Mutating a nanobody against a Pedobacter DUF3892 protein

The target is a DUF3892 domain-containing protein from Pedobacter.

Target sequence: MAFEVQIMCVNKTTKPDPHKRISSIGGEHKGKKWHISVETAIRGIEAGHWEFYTLVNDQKRYVEIAVSTQGNKYLATSDSADTLDLIGLENCTVHD

Starting nanobody, numbered sequentially along its chain: EVQLVESGGGLVQAGGSLRLSCVASGITSRNFSMAWYRQPPGNERDWVATILDILPRYADSVKGRFTVSRDNAKNTLYLQMNSLEPEDTATYYCWDLDNNIWGQGTLVTVSS

Modelled complex:
Amino acid sequence: MAFEVQIMCVNKTTKPDPHKRISSIGGEHKGKKWHISVETAIRGIEAGHWEFYTLVNDQKRYVEIAVSTQGNKYLATSDSADTLDLIGLENCTVHD
Amino acid sequence: EVQLVESGGGLVQAGGSLRLSCVASGITSRNFSMAWYRQPPGNERDWVATILDILPRYADSVKGRFTVSRDNAKNTLYLQMNSLEPEDTATYYCWDLDNNIWGQGTLVTVSS
Repeated sequence: MAFEVQIMCVNKTTKPDPHKRISSIGGEHKGKKWHISVETAIRGIEAGHWEFYTLVNDQKRYVEIAVSTQGNKYLATSDSADTLDLIGLENCTVHD
Repeated sequence: EVQLVESGGGLVQAGGSLRLSCVASGITSRNFSMAWYRQPPGNERDWVATILDILPRYADSVKGRFTVSRDNAKNTLYLQMNSLEPEDTATYYCWDLDNNIWGQGTLVTVSS
């Protein structure tokens, strides 16, 4: 089975373009907090190293790579408009 | 410039162990995600293991025998290889997914 990891948090930019709004993703997996940039996440998805999902109403929404009209890659869920499921997540609290 | 240098390869008999190192140098502020690949002689490069920040994942062929770990203070990724088999013979490469750079590889030869 693929390495499936839940995104539980995101960090955001102040950029007006919603496709550039998320800078990094994170979560907790088996009691361990993790956090990586969107660029790293995309690179790993493309290489087949991992898959991400969010939970919406207790159902998985898998994360896909989308391409904006300007050619920029970004993360989106398969079943929602653009990045709405991701933008609504809490900010990541990077460990201290 | 960022560079990755693998080391620790060598000749070992079946059943033996080796620990590979992948040292990052240059303007790498941190390495959250990295992977090990290997290329057997005359074959394509195969995935071995990945660490997503702190979450390791392994190819089925190496589960239970190989362990990835890292030392952030030294910017080093390790691959501990136990119970080595001749099929593990390959050049092992590390890939820094954060910076999208590859190392030059280190040769591991497992004799029967």

Every structure and every effect on binding described here is a computer prediction, not a measurement.

1. The first design is I54→G/L55→R/N100→S. In CDR2, I54 lies against target K32 and K33, and L55 against target F3, H29 and W34, while N100 in CDR3 meets target R43. Together the mutations are predicted to weaken binding greatly, so the starting sequence remains the incumbent. The variant cannot be placed reliably on the target. Removing two hydrophobic side chains and adding a positive charge near lysines could both contribute.

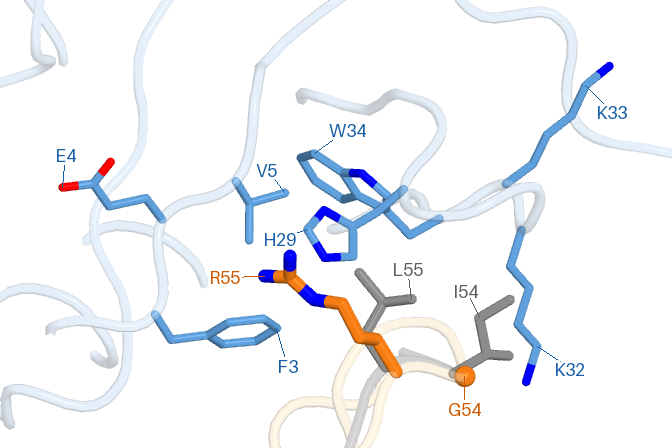
L55→R and I54→G, overlaid on the earlier pose near target F3, H29, K32, K33 and W34, with old side chains in gray, new ones in orange and target residues in blue. The close-ups each come from a single predicted structure, whose polar contacts are dashed; only those that persist from model to model count as bonds in the text.

2. S33→N enlarges a CDR1 residue that only grazes target I36, T40 and W50. The prediction classes it as affinity-reducing, and it is dropped. Asparagine rests against target T40 but makes no hydrogen bond, so its polar amide may be partly buried without compensation.

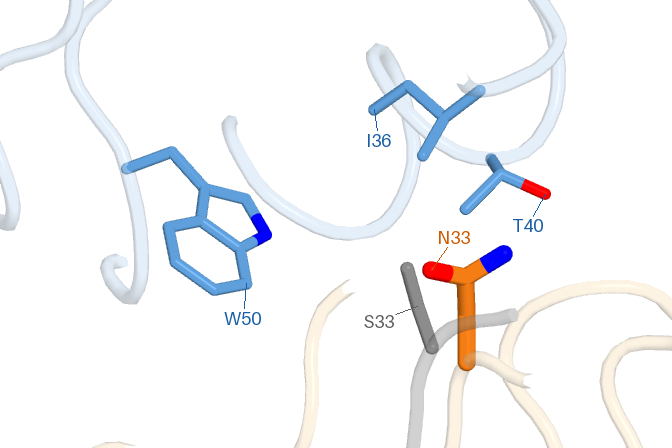
S33→N beside target I36, T40 and W50.

3. L52→F/I54→E/R57→G alters CDR2. L52 sits among target F3, W34, I36, W50 and F52, I54 leans on target K32 and K33, and R57 on target F3. Judged against the incumbent, the trio confers improved predicted binding and is carried forward. The binder's new F52 contacts target F3, V5, W34 and W50, E54 forms a salt bridge with target K32, and G57 hardly reaches the target. Binder F32 and S33 gain contacts, while D53 loses its hold on target W34 and H35. A ring in an aromatic patch and an acid beside a lysine both make chemical sense, but their shares cannot be separated.

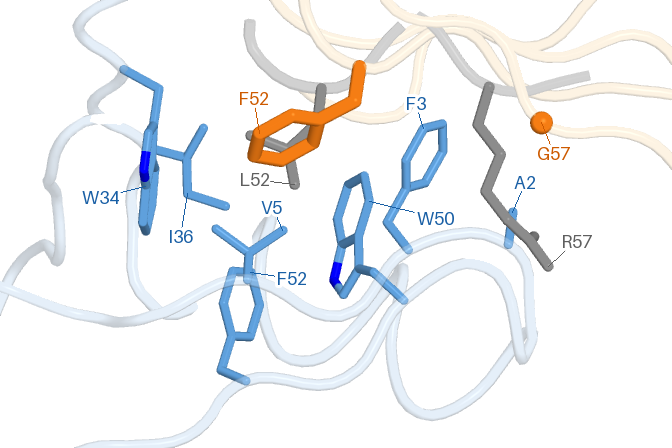
L52→F and R57→G with target A2, F3, V5, W34, I36, W50 and F52.

4. T50→D replaces a CDR2 threonine that touches target F3 and hydrogen-bonds to target H49. Introducing it sharply decreases predicted affinity, and the incumbent stands. No dependable bound arrangement emerges. A carboxylate is costly to strip of water, which probably makes it a poor fit between these rings.

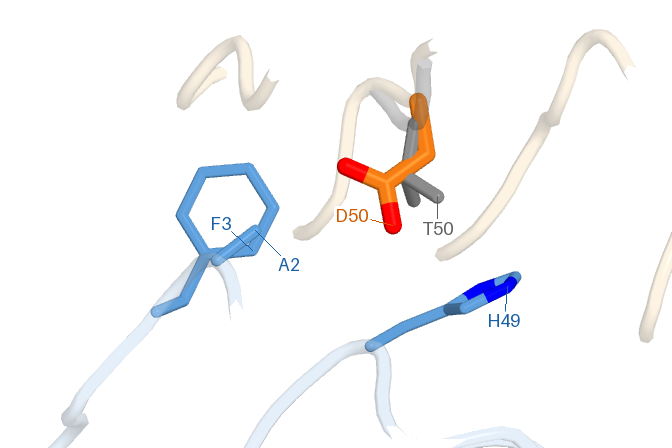
T50→D, overlaid on the earlier pose near target A2, F3 and H49.

5. P56→Y changes a CDR2 proline that just brushes target F3. It is predicted to weaken binding and is not kept. Tyrosine gets no better grip on that residue, and amid other small rearrangements binder F32 loses target W34 and I36. Proline may matter more for shaping the loop than for any contact of its own.

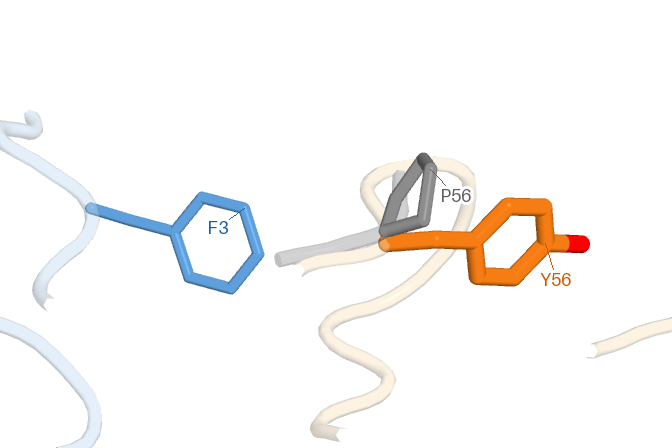
P56→Y beside target F3.

6. N99→R mutates a CDR3 residue with no lasting contact with the target. The computed verdict is affinity-enhancing, and this design becomes the incumbent. Arginine makes no consistent contact either, so the interface does not explain the gain.

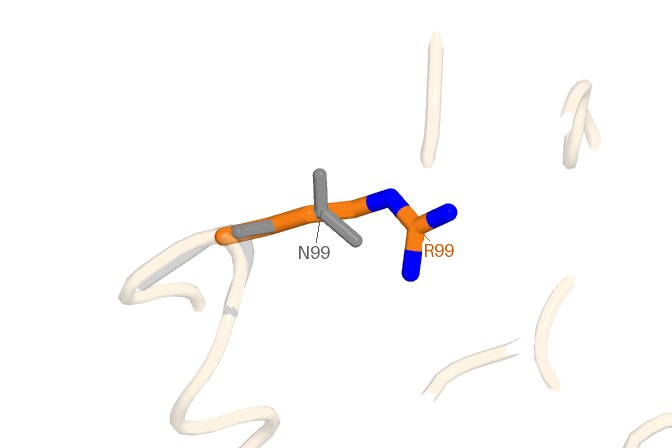
N99→R, with no target residue close enough to be drawn.

7. Next is F52→L/L55→R/N100→L. Binder F52 nestles among target F3, V5, W34 and W50, L55 now touches target K30, and N100 lies along target R43. Compared with the incumbent, the combination confers much poorer predicted binding and is discarded. The model finds no convincing placement. Leucine served at position 52 in the starting design, and L55→R is shared with design 1, so suspicion falls on an arginine near the target's lysines, though it is never tested alone.

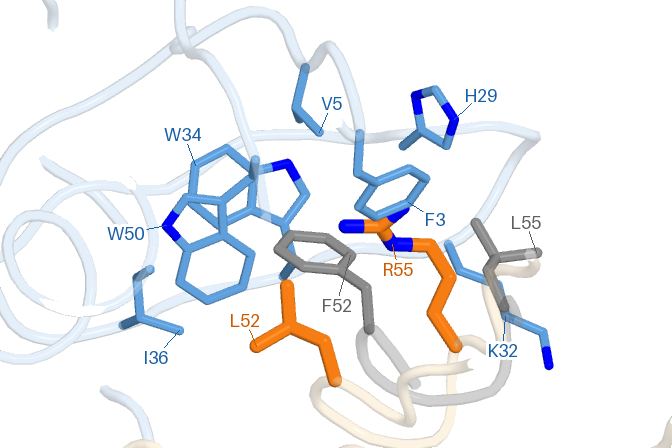
F52→L and L55→R with target F3, V5, H29, K32, W34, I36 and W50.

8. W95→Y shrinks a CDR3 ring that covers target R43, A47 and H49. This substitution greatly lowers predicted affinity, and tryptophan stays. Tyrosine keeps only a glancing contact with target R43, and new contacts from binder W47, L55 and D98 do not make up for it. The broad indole seems necessary to span this part of the target's helix.

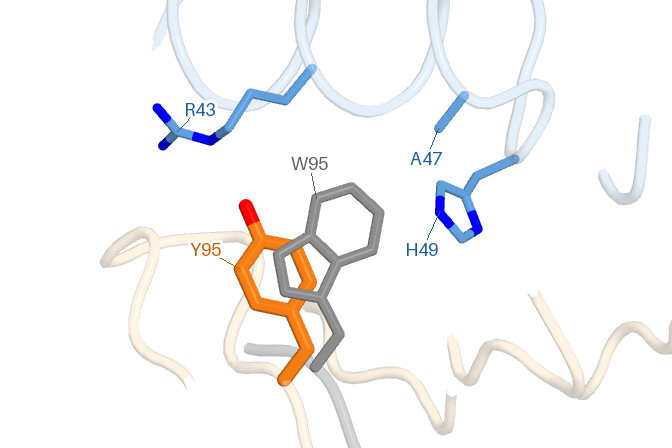
W95→Y with target R43, A47 and H49.

9. D98→W puts a large aromatic in CDR3, where the aspartate lightly touches target T40 and R43. It is expected to weaken binding severely and is rejected. The complex no longer has a trustworthy geometry. The indole may crowd the helix, and the mutation also removes a negative charge near target R43.

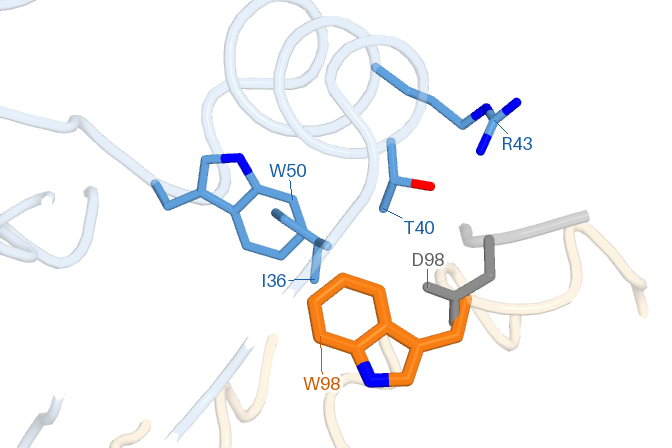
D98→W with target I36, T40, R43 and W50.

10. In P56→N/G57→K/N100→S, binder P56 and G57 both skim target F3, G57 also skims A2, and N100 contacts target R43. The set is predicted to be strongly affinity-reducing, leaving the incumbent in place. K57 reaches target F3 and hydrogen-bonds to the backbone of target M1, S100 still meets target R43, and N56 has no regular partner. However, binder T50 loses target F3, and D53 loses a salt bridge it had formed with target K32. Replacing adjacent proline and glycine residues may distort CDR2, though no single mutation can be blamed.

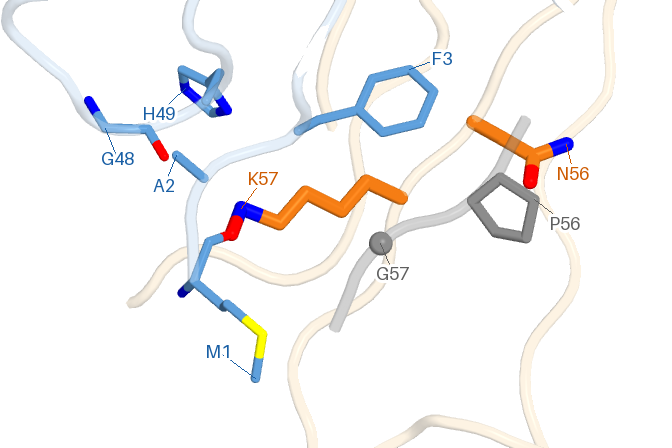
G57→K and P56→N with target M1, A2, F3, G48 and H49.

11. E54→W replaces the CDR2 glutamate that pairs with target K32. Set against the incumbent, it confers diminished binding in the model and is set aside. Tryptophan lies along target K30 and K32, but the salt bridge is gone and neighbouring contacts reshuffle. This single change suggests that opposite charge is worth more here than extra surface.

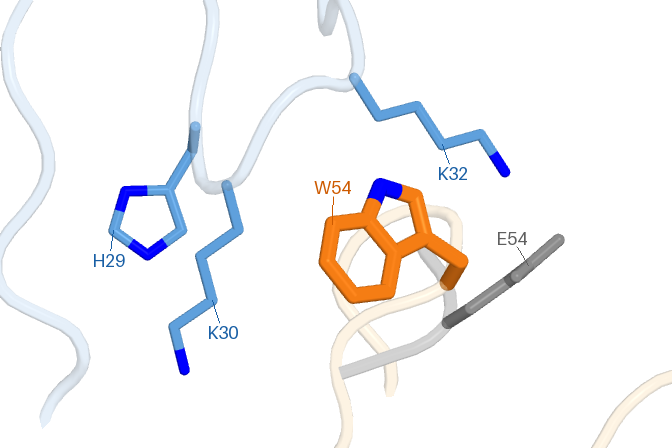
E54→W with target H29, K30 and K32.

12. S33→F/T50→L/L55→S spans two loops. S33 touches target W50, T50 contacts target F3 and hydrogen-bonds to H49, and L55 rests on target K30. Introducing all three cuts predicted affinity steeply, and none is kept. F33 meets target I36 and W50, L50 meets target F3, H49 and W50, and S55 touches target F3. Leucine cannot make the threonine's hydrogen bond, and binder F32 loses target W34 and I36. The added hydrophobic contact may simply not repay those losses.

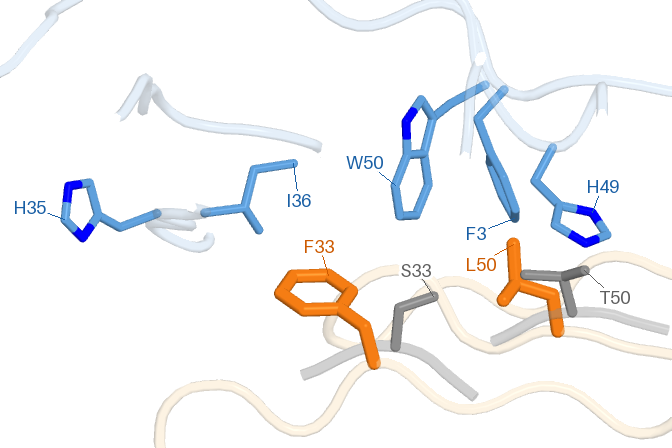
T50→L and S33→F with target F3, H35, I36, H49 and W50.

13. F32→I exchanges the CDR1 ring that lies against target W34 and I36 for a branched aliphatic side chain. Modelled binding weakens greatly, so phenylalanine is retained. Isoleucine only just reaches target H35 and I36, and the salt bridge from binder D53 to target K32 disappears. The ring probably offers reach, or support for the neighbouring loop, that isoleucine lacks.

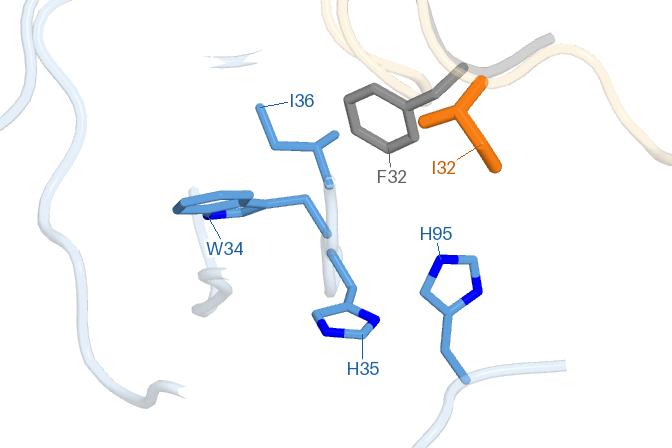
F32→I with target W34, H35, I36 and H95.

14. S33→F/F52→M/E54→I changes three contacts: S33 with target W50, binder F52 with target F3, V5, W34 and W50, and E54 with target K32. The prediction labels this design heavily affinity-reducing, and it goes no further. The nanobody shifts on the target. F33 spreads over target I36, T40, G44 and W50, M52 reaches target W34, I36, W50 and F52 but misses F3 and V5, and I54 touches target K32 without pairing its charge. Bulk at 33, the missing ring and the lost salt bridge are all plausible causes.

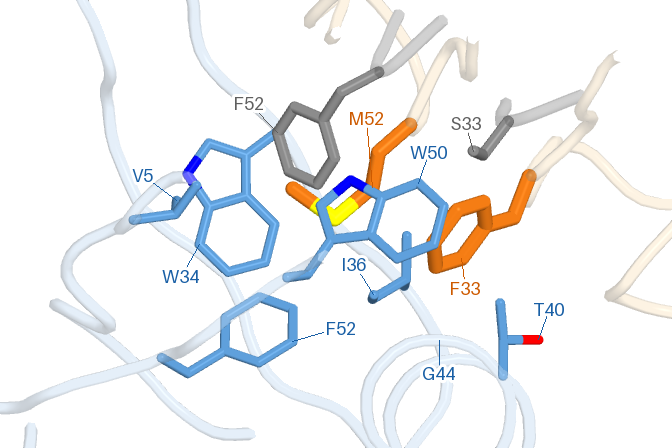
F52→M and S33→F with target V5, W34, I36, T40, G44, W50 and F52.

15. S33→H gives a polar ring to the CDR1 position that touches target W50. Relative to the incumbent, it confers improved predicted binding and takes over. H33 lies against target I36 and T40 and hydrogen-bonds to the backbone of target H35, as binder N31 now does too. This comes despite binder F32 losing target W34 and I36, and D53 losing its salt bridge. Histidine seems to succeed by both filling the space and reaching a backbone partner, which neither asparagine nor phenylalanine did.

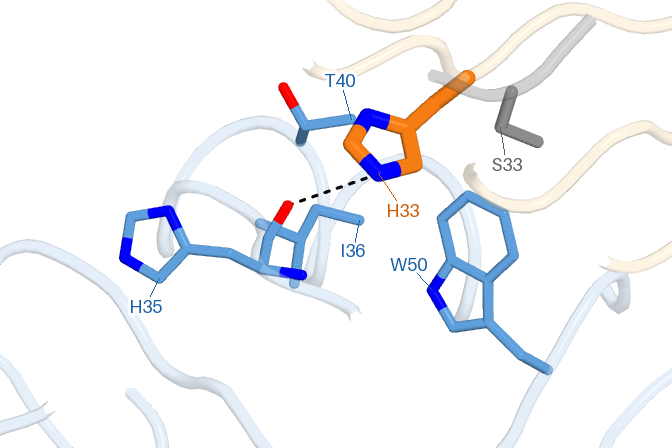
S33→H with target H35, I36, T40 and W50.

16. T50→Y enlarges the CDR2 threonine, which now contacts target F3, H49 and W50 and still hydrogen-bonds to H49. The mutation decreases predicted affinity, and the incumbent is unchanged. Tyrosine touches the same three residues but loses the hydrogen bond, and binder W47 parts from target A2. A hydroxyl apparently helps here only when held close to the backbone.

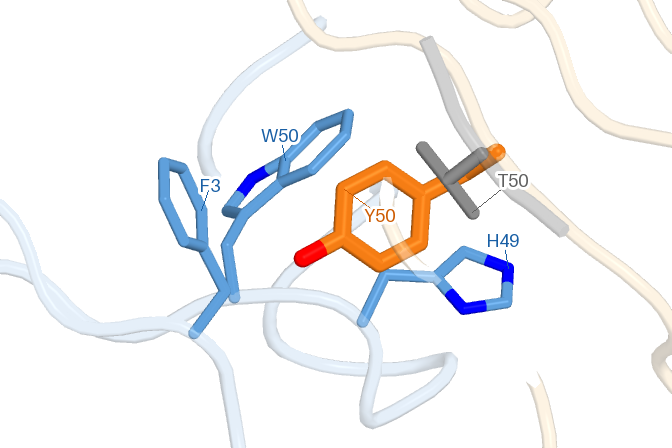
T50→Y with target F3, H49 and W50.

17. T50→N/E54→Y/D98→Y replaces three polar contacts: the T50 hydrogen bond to target H49, the E54 salt bridge to target K32, and a hydrogen bond that D98 now makes to target T40. The combination is predicted to weaken binding drastically and is dropped. No well-defined complex results. Each position has already fared poorly when mutated alone to another residue, so the damage may be shared.

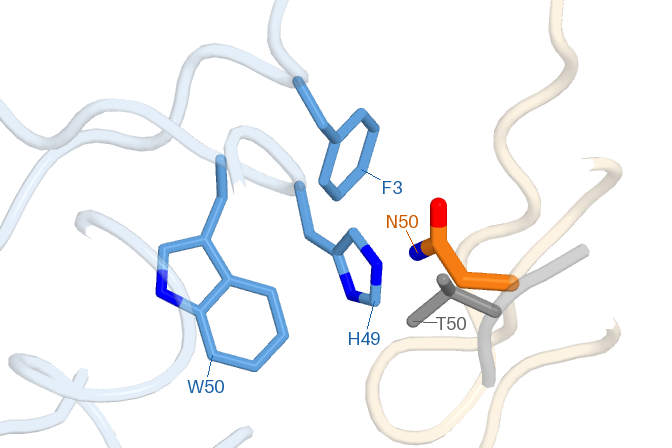
T50→N with target F3, H49 and W50.

18. D53→I removes a CDR2 aspartate that, in the incumbent, lies against target W34 and hydrogen-bonds to the backbone of target H35. It is modelled as affinity-reducing and is not adopted. Isoleucine touches target K32 and W34, but its own hydrogen bond to target H35 is absent and that of binder H33 is lost too. The aspartate likely helps hold CDR1 and CDR2 together against this strand.

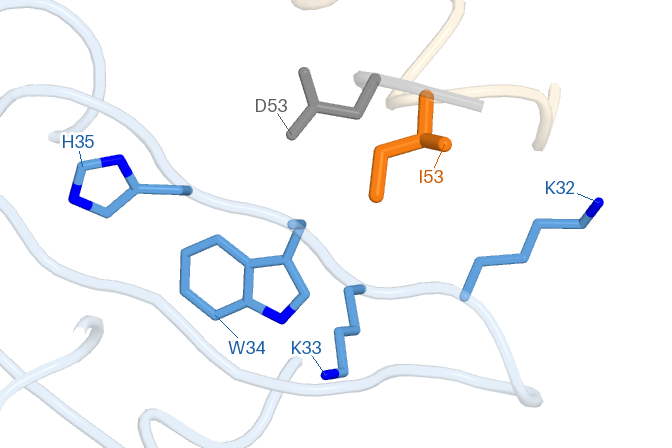
D53→I with target K32, K33, W34 and H35.

The best overall is design 15, which carries S33→H/L52→F/I54→E/R57→G/N99→R. It is predicted to bind far better than the starting nanobody, with a confidently modelled interface.

Final sequence: EVQLVESGGGLVQAGGSLRLSCVASGITSRNFHMAWYRQPPGNERDWVATIFDELPGYADSVKGRFTVSRDNAKNTLYLQMNSLEPEDTATYYCWDLDRNIWGQGTLVTVSS

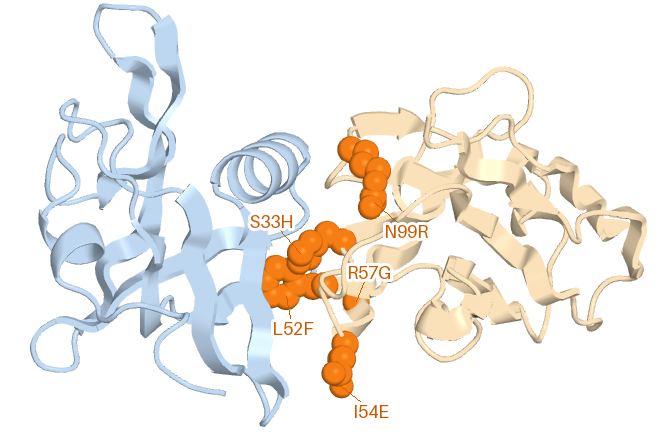
The final complex, with the target in pale blue, the binder in pale orange and the side chains that differ from the start as orange spheres.

For this target, the predictions favor a hydrophobic centre ringed by specific polar contacts. Binder F52 occupies the patch formed by target F3, V5, W34, I36, W50 and F52, with L55 alongside, although neither position was varied alone. Target H49 is held by a small hydroxyl side chain at binder position 50, together with framework Y37 and W47. Target K32 suits an acid at binder position 54, and the backbone of target H35 takes hydrogen bonds from binder N31, H33 and D53. Along the target's helix, the predictions favor a full tryptophan at binder position 95 over R43 and A47, an aspartate at 98 beside T40, and L97 and N100 against R43. They also favor F32, P56 and R99 in the binder, though these make no notable contact in the final complex.

The changes to avoid, by these predictions, are charge or bulk at binder position 50, smaller side chains at 32 and 95, large aromatics at 54, 56 and 98, and asparagine at 33. Arginine at 55 and phenylalanine at 33 are suspect, but only from combined mutations. Above all, trading a hydrogen bond or salt bridge for more hydrophobic contact repeatedly lowers predicted affinity.